The target was nucleoside diphosphate kinase from Staphylococcus.

Target sequence: MERTFLMIKPDAVQRNLIGEIISRIEQKGLKIVGGKLMTVPQSLAEEHYSEHKSKPFYNNLIEFITSAPVFAMVVEAEDAVHISRHIIGKTNPSEATPGTIRGDLGLTVWKKHYSWI

Starting nanobody (VHH), numbered sequentially along the chain: QVQLQESGGGTVQPGGSLKLSCSAAPEIANYILIMGWFRQAPGQEREFVAGILLFVDDTYYADSVKGRFTISRDNAMNAVYLQMNSVKAEDTAVYYCAARLIFREGPGGEAFSYWGQGTQVTVSS

This is the structural model for those sequences.
């Protein structure tokens, strides 16, 4: 059995999509074996991403990662990494296949967000 | 600022036991995805020893320590332990605690962003 880490990012959490995303994950045969809803404190985000402090995207990155909770989870299946990437879809939602999380839920404005594992 | 702090190093006889501890600062403890132990002997590259995926307590070991070392954790103390049993001369090294946070990405970048200062373990007669 293979395990991989998935994270529901603040934009999807703000849109109340946690339940929808979890449903899709479970329907595809991924077993959720651990999960945690948490908010990243601004001071921790600023310390963790301090290497980017001089870059033009830095303030938007800090604002994004701290804008709502994240839902972190570990999922299990025989081919968990491949299955997870398949159901999430391509990083650019406008290129993601219908039936995938990114393709169906229209997360286009968030394509600069940190990706799933 | 010290974010990870090791303790418990020292001198131990071959076949003996030693327990290492690593405590995480409160400001990072709840965000750690993986904690691990690495070691470096003089003239050698740093090598993985053991790791624990904190969400589900999955443990991983280098082949050289399987059956002899056990990694565990204590949620109340924000601490991870390395129980070293049946130690051998080749276990002599500086042992480092390391952590990877849940929101750090990248397939091969710096997988562990936080490192302790190291604690010396010496196996000698």
């Amino acid at each position: 059995m293979e395990r991989t880490f998935l994270m529901i990012k603040p934009d999807a959490v703000q849109r109340n999509l946690i339940g929808e995303i979890i449903s899709r994950i479970e329907q595809k045969g991924l077993k959720i074996v651990g999960g945690k809803l948490m908010t990243v404190p601004q001071s921790l985000a600023e310390e963790h991403y301090s290497e980017h402090k001089s870059k033009p995207f830095y303030n938007n990155l800090i604002e994004f990662i701290t804008s709502a909770p994240v839902f972190a989870m570990v999922v299990e299946a025989e081919d968990a990494v491949h299955i997870s990437r398949h159901i999430i879809g391509k990083t650019n939602p406008s290129e993601a296949t219908p039936g995938t999380i990114r393709g169906d839920l229209g997360l286009t404005v968030w394509k600069k967000h940190y990706s799933w594992i | 600022q010290v974010q990870l702090q090791e303790s418990g190093g020292g001198t131990v006889q071959p076949g003996g036991s030693l327990k290492l501890s690593c405590s995480a600062a409160p400001e990072i403890a709840n965000y750690i995805l993986i904690m691990g132990w690495f070691r470096q002997a003089p003239g050698q590259e740093r090598e993985f020893v053991a790791g624990i995926l904190l969400f589900v307590d999955d443990t991983y070991y280098a082949d050289s320590v399987k059956g002899r070392f056990t990694i565990s954790r204590d949620n109340a103390m924000n601490a991870v332990y390395l129980q070293m049993n049946s130690v051998k001369a080749e276990d002599t090294a500086v042992y480092y605690c390391a952590a990877r946070l849940i929101f750090r990405e990248g397939p091969g970048g710096e997988a562990f962003s936080y490192w302790g200062q190291g604690t010396q373990v010496t196996v000698s007669s």

All structures and outcomes here were computed rather than measured, with each effect judged by comparing predicted interfaces.

The first variant, Asn30→His in the binder's CDR1 loop, was predicted to be neutral. Asn30 had hydrogen-bonded to target Lys36 through its backbone, and histidine did the same. A bond made by the main chain can survive a change of side chain, which probably explained the tolerance. The starting design was kept.

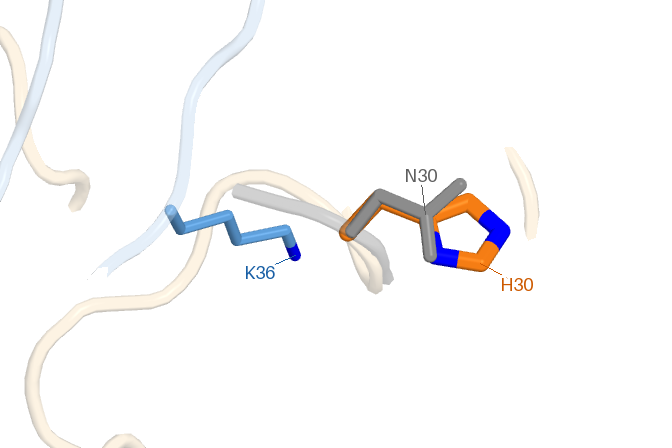
Asn30→His beside target Lys36, with the old side chain in gray, the new one in orange and the target in blue. Throughout, dashed lines are the polar contacts of just the one model drawn; the text goes by what most predictions agree on, which may be fewer bonds.

With Leu33→Ile/Val56→Asp, predicted binding was far weaker. Leu33 in CDR1 had rested against target Phe5, and Val56 in CDR2 against target Val33 and Val74, but the variant could not be placed reliably on the target. Pressing a carboxylate against valines would strip it of water without offering a partner, so aspartate was the likelier cause, although the isoleucine could have contributed.

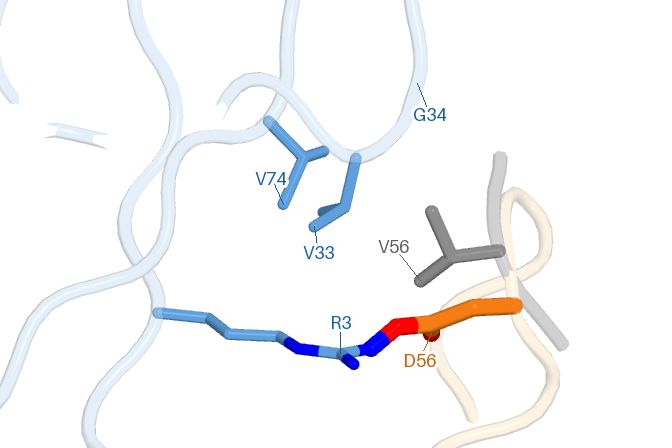
Val56→Asp with target Arg3, Val33, Gly34 and Val74.

The calculation strongly disfavored Phe55→Ser/Tyr114→Arg. In CDR2, Phe55 had covered a patch of target strands comprising Phe5, Gly35, Lys36, Ala72 and Val74, whereas the binder's Tyr114, in CDR3, had only grazed target Leu44 and Glu47. No trustworthy pose emerged for the variant. Since a small, polar serine could hardly cover the same surface, position 55 was the more plausible source of the loss.

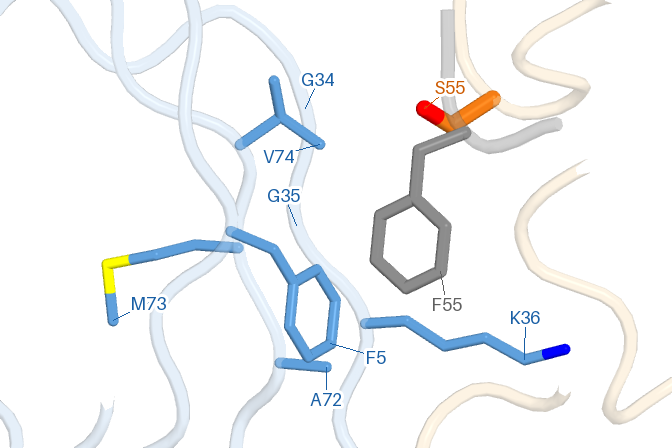
Phe55→Ser with target Phe5, Gly35, Lys36, Ala72 and Val74.

Asp58→Ser, in CDR2, left predicted binding about the same. Aspartate had lain against target Arg3 and formed a salt bridge with it, and serine substituted a hydrogen bond to that arginine. An uncharged polar partner therefore seemed sufficient here. With nothing gained, Asp58 stayed.

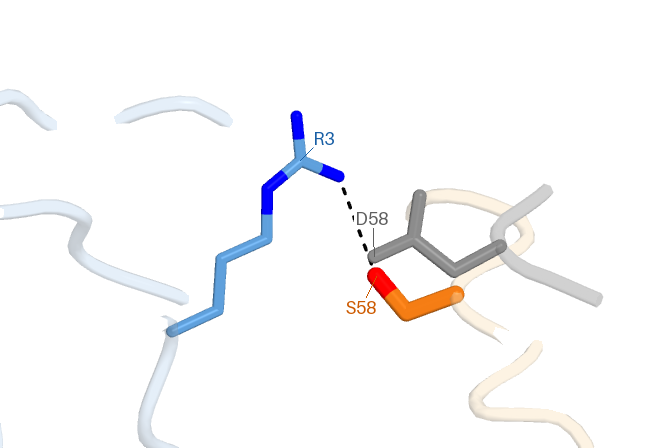
Asp58→Ser beside target Arg3.

Phe103→Ser, in CDR3, was predicted to diminish binding. The ring had sat among target Met7, Val40, Leu44 and His48, where a strand, a loop and a helix came together, and without it the binder's placement became uncertain. As a single mutation, this tied the loss to position 103 and suggested that the site needed a sizeable nonpolar side chain.

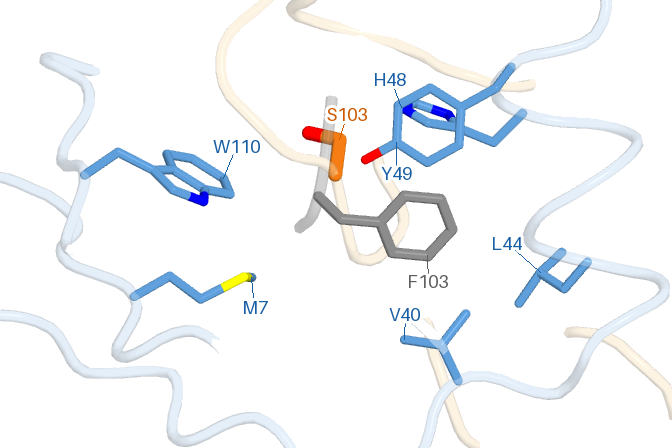
Phe103→Ser with target Met7, Val40, Leu44 and His48.

Predicted binding was stronger with Tyr31→Phe/Tyr60→Trp, which became the best design so far. In CDR1, Tyr31 had touched target Met38, Pro41 and Leu44 and hydrogen-bonded to the backbone of Thr39. Phenylalanine gave up that bond, kept the packing and extended it to target Thr39 and Val40, so this largely nonpolar stretch may have suited a ring without a hydroxyl.

Neither residue at position 60 in CDR2 touched the target consistently. Elsewhere, binder Leu53 gained contact with target Trp116, and binder Ile102 with target Met7. The contacts pointed toward Phe31, but the two mutations were not tested separately.

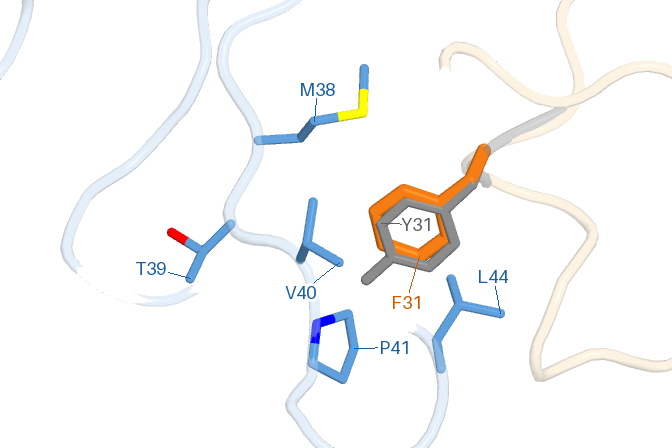
Tyr31→Phe with target Met38, Thr39, Val40, Pro41 and Leu44.

Built on that design, the CDR3 variant Arg100→Gln/Ile102→Trp/Arg104→Asn/Pro107→Arg was predicted to be deleterious. The binder shifted on the target. Gln100 traded contact with target Tyr114 for a hydrogen bond to Lys112, and Trp102 added target Val40 and Val70 to isoleucine's partners, Phe5, Met7 and Met38. Arg107 bonded to the backbone of target His48, whereas proline had touched Glu51.

Asn104, however, only brushed target His48, losing arginine's packing against target Lys112 and Tyr114 and its backbone hydrogen bond to the latter. The new contacts apparently did not repay what was disturbed, though no single mutation could be blamed.

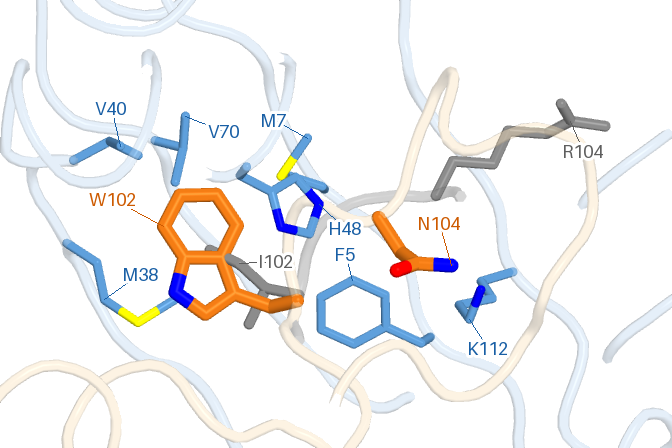
Ile102→Trp/Arg104→Asn with target Phe5, Met7, Met38, Val40, His48, Val70 and Lys112.

Phe55→Leu/Leu101→Phe/Arg104→Lys/Gly109→Glu was predicted to boost binding, and all four mutations were carried forward. In a shifted pose, Leu55 retained target Phe5, Lys36, Ala72 and Val74 while letting go of Gly35. In CDR3, Leu101 had scarcely reached target Leu44 and His48, but phenylalanine settled against both and against Val40, plausibly filling space beside the helix.

Lys104 lay against target His48 instead of Lys112 and Tyr114, and position 109 made no lasting contact before or after. Binder Phe103 also moved from target Leu44 to Met7 and Ile65. With so much rearranged, the gain could be credited only to the set.

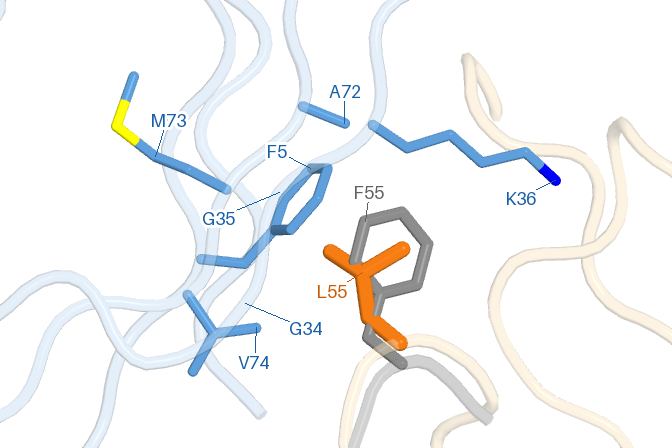
Phe55→Leu with target Phe5, Gly35, Lys36, Ala72 and Val74.

The reversion Leu55→Phe was disfavored by the calculation. Both side chains touched target Phe5, Lys36, Ala72 and Val74, so the contacts did not explain the difference. The variant did isolate position 55, showing that leucine was preferred in this background, perhaps because it fitted the strands more comfortably than a rigid ring.

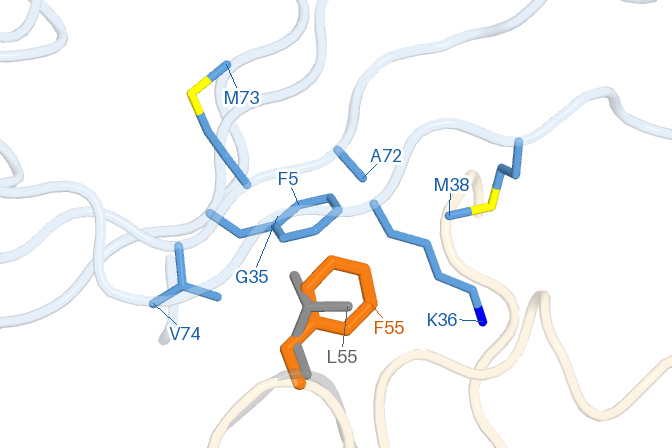
Leu55→Phe with target Phe5, Lys36, Ala72 and Val74.

Trp60→Tyr/Tyr114→Lys made little difference to predicted binding and was not kept. Tyr60 reached target Trp116, where tryptophan had lacked a steady partner, and Lys114 replaced tyrosine's packing on target Glu47 with a salt bridge. Meanwhile, binder Phe31, Phe101 and Phe103 each lost some packing. Gains and losses may have cancelled, and surface salt bridges often add little because water already satisfies both charges.

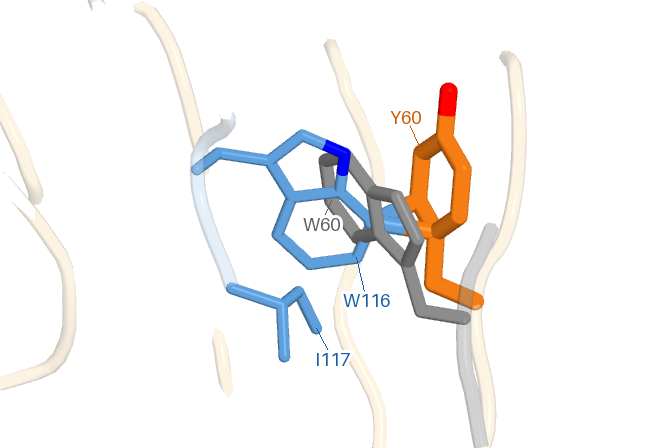
Trp60→Tyr with target Trp116 and Ile117.

The calculation was indifferent to Leu33→Phe. Either side chain leaned on target Phe5, and the larger ring found no additional partner, although binder Leu55 picked up target Gly34 and Gly35. Nonpolar contact seemed to be enough at this position, with no reward for aromaticity, and Leu33 remained.

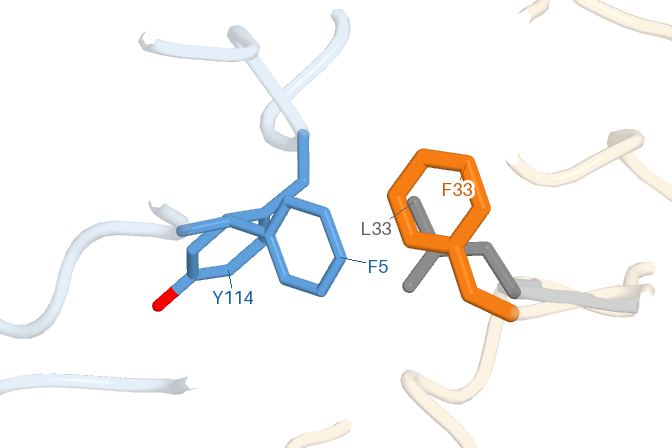
Leu33→Phe with target Phe5 and Tyr114.

Predicted binding was weaker with Phe31→Glu. Glutamate still reached target Val40, Pro41 and Leu44 but lost Met38, and the backbone hydrogen bond from binder Asn30 to target Lys36 disappeared. A charged group was probably a poor match for this greasy surface, even where it stayed in touch.

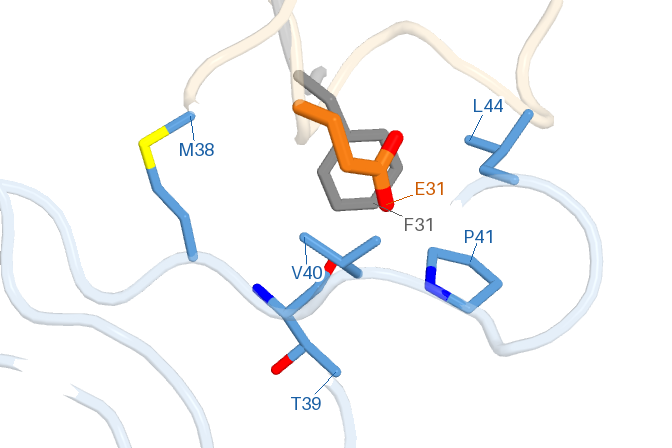
Phe31→Glu with target Met38, Val40, Pro41 and Leu44.

Leu33→Pro/Arg100→Leu/Phe101→Leu/Phe103→Arg was predicted to diminish binding sharply. The modelled complex was too uncertain to read, leaving only the old contacts as a guide. Arg100 had had no regular partner, but Leu33 had touched target Phe5, Phe101 had covered target Val40, Leu44 and His48, and Phe103 had nestled among target Met7, Val40, Ile65 and Val70. A charge in that nonpolar pocket, a smaller side chain at 101 and a proline constraining CDR1 could each have done harm.

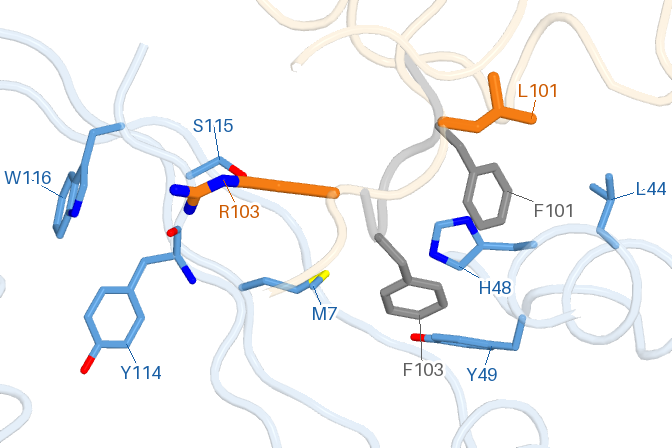
Phe101→Leu/Phe103→Arg laid onto the earlier design's pose, with target Met7, Leu44, His48 and Tyr49 among the residues drawn.

Phe31→Ile/Phe101→Met was predicted to be deleterious. Ile31 held on to target Val40 and Leu44 but lost Met38 and Pro41, while Met101 kept target His48 and lost Val40 and Leu44. Binder Asn30 again lost its bond to target Lys36. Both replacements were hydrophobic, which suggested that the breadth of a ring mattered at one or both positions.

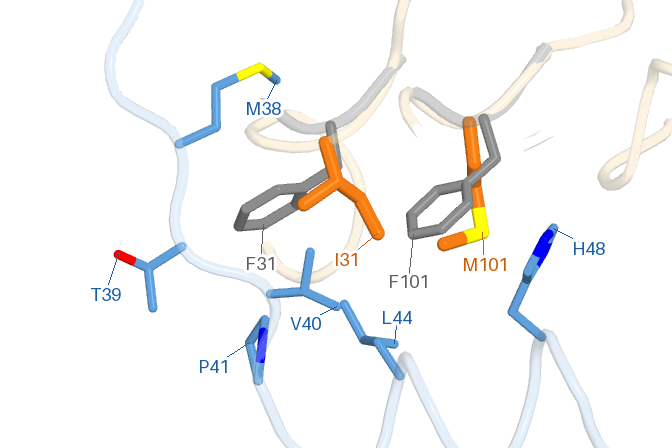
Phe31→Ile/Phe101→Met with target Met38, Val40, Pro41, Leu44 and His48.

For Asn30→Ile/Glu105→His, predicted binding was much weaker. Ile30 preserved the backbone hydrogen bond to target Lys36, and in CDR3 His105 touched target Thr108 where glutamate had touched Lys112. Binder Phe103 lost target Met7 and Val70, hinting that the loop sat less well in the pocket. Other contacts were gained, however, and these changes did not readily account for so large a loss or show which mutation caused it.

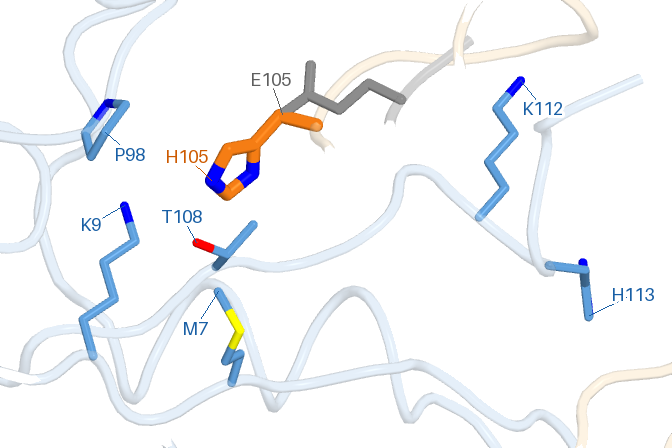
Glu105→His with target residues including Lys9, Thr108 and Lys112.

Phe103→Leu was predicted to be beneficial and joined the best design so far. Leucine kept target Met7, Val40 and Ile65, released Val70 and gained His48 and Trp110. Next door, binder Lys104 formed a backbone hydrogen bond to target Lys112. Taken with the earlier serine result, this suggested that the pocket needed a hydrophobic occupant, and that a branched one let CDR3 seat better than a ring did.

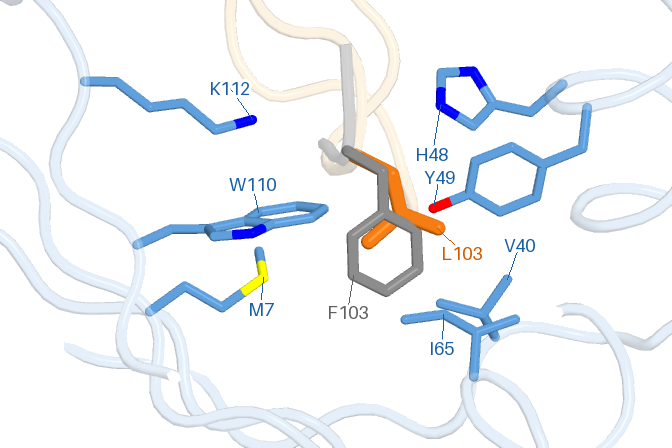
Phe103→Leu with target Met7, Val40, His48, Ile65, Trp110 and Lys112.

Glu105→Gln was predicted to be neutral and was not adopted. Glutamate had only skimmed target Trp110 and Lys112, and glutamine was just as loosely associated with target Lys9 and Thr108. The negative charge therefore seemed dispensable. The bond from binder Lys104 to target Lys112 was among the contacts lost without evident cost, a reason not to give it much credit for the preceding gain.

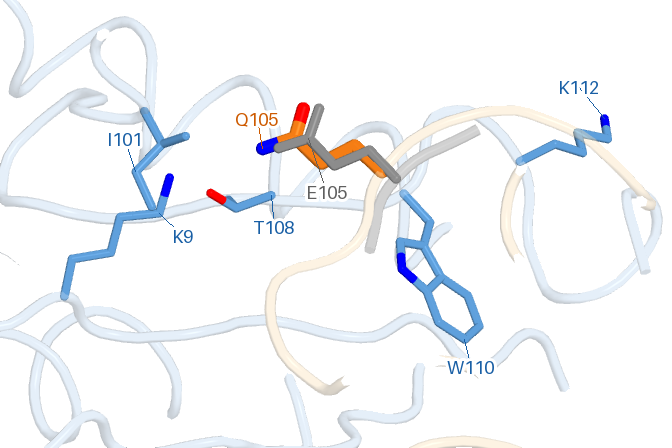
Glu105→Gln with target Lys9, Thr108, Trp110 and Lys112.

The best design overall carried Tyr31→Phe/Phe55→Leu/Tyr60→Trp/Leu101→Phe/Phe103→Leu/Arg104→Lys/Gly109→Glu. Its predicted binding was far stronger than that of the starting nanobody, and its interface was modelled with confidence.

Final sequence: QVQLQESGGGTVQPGGSLKLSCSAAPEIANFILIMGWFRQAPGQEREFVAGILLLVDDTWYADSVKGRFTISRDNAMNAVYLQMNSVKAEDTAVYYCAARFILKEGPGEEAFSYWGQGTQVTVSS

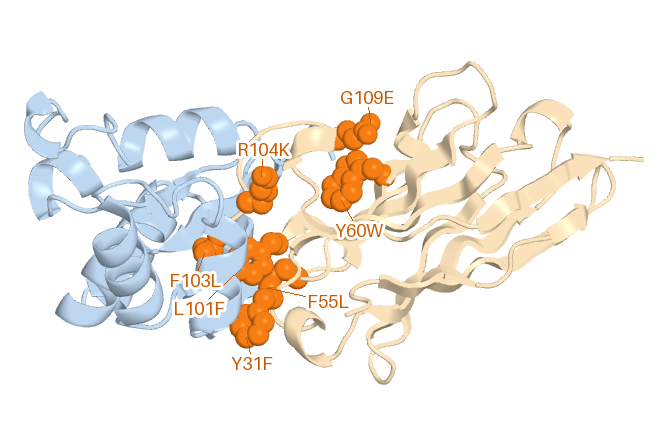
The whole final complex, with the target in pale blue, the binder in pale orange and the side chains that differ from the start as orange spheres.

What the predictions favored against this target was hydrophobic packing of the right shape from all three CDR loops. The clearest preferences were for leucine at binder position 103, in the pocket lined by target Met7, Val40, His48, Ile65 and Trp110, and for leucine at 55, on the target strands around Lys36, Ala72 and Val74. Each outperformed phenylalanine in a direct comparison. Phenylalanine was favored at 31 and 101, along the target loop and helix from Met38 to His48, although that evidence came mostly from combined mutations. Binder Leu33, Val56 and Ile102 completed the nonpolar surface.

Polar contacts appeared more negotiable. The calculation accepted histidine at binder position 30, serine at 58 and glutamine at 105, and a variant with a new salt bridge to target Glu47 brought no net gain. That tolerance had limits, since Asn30→Ile/Glu105→His was strongly disfavored.

The predictions argued against polar or charged side chains at the hydrophobic positions, directly for 31 and 103 and through paired mutations for 55 and 56. They also argued against removing the rings at 31 and 101 together, and against assuming that more bulk would help. The favored binder placed flat rings beside target Leu44 and compact, branched side chains on the strands and in the pocket.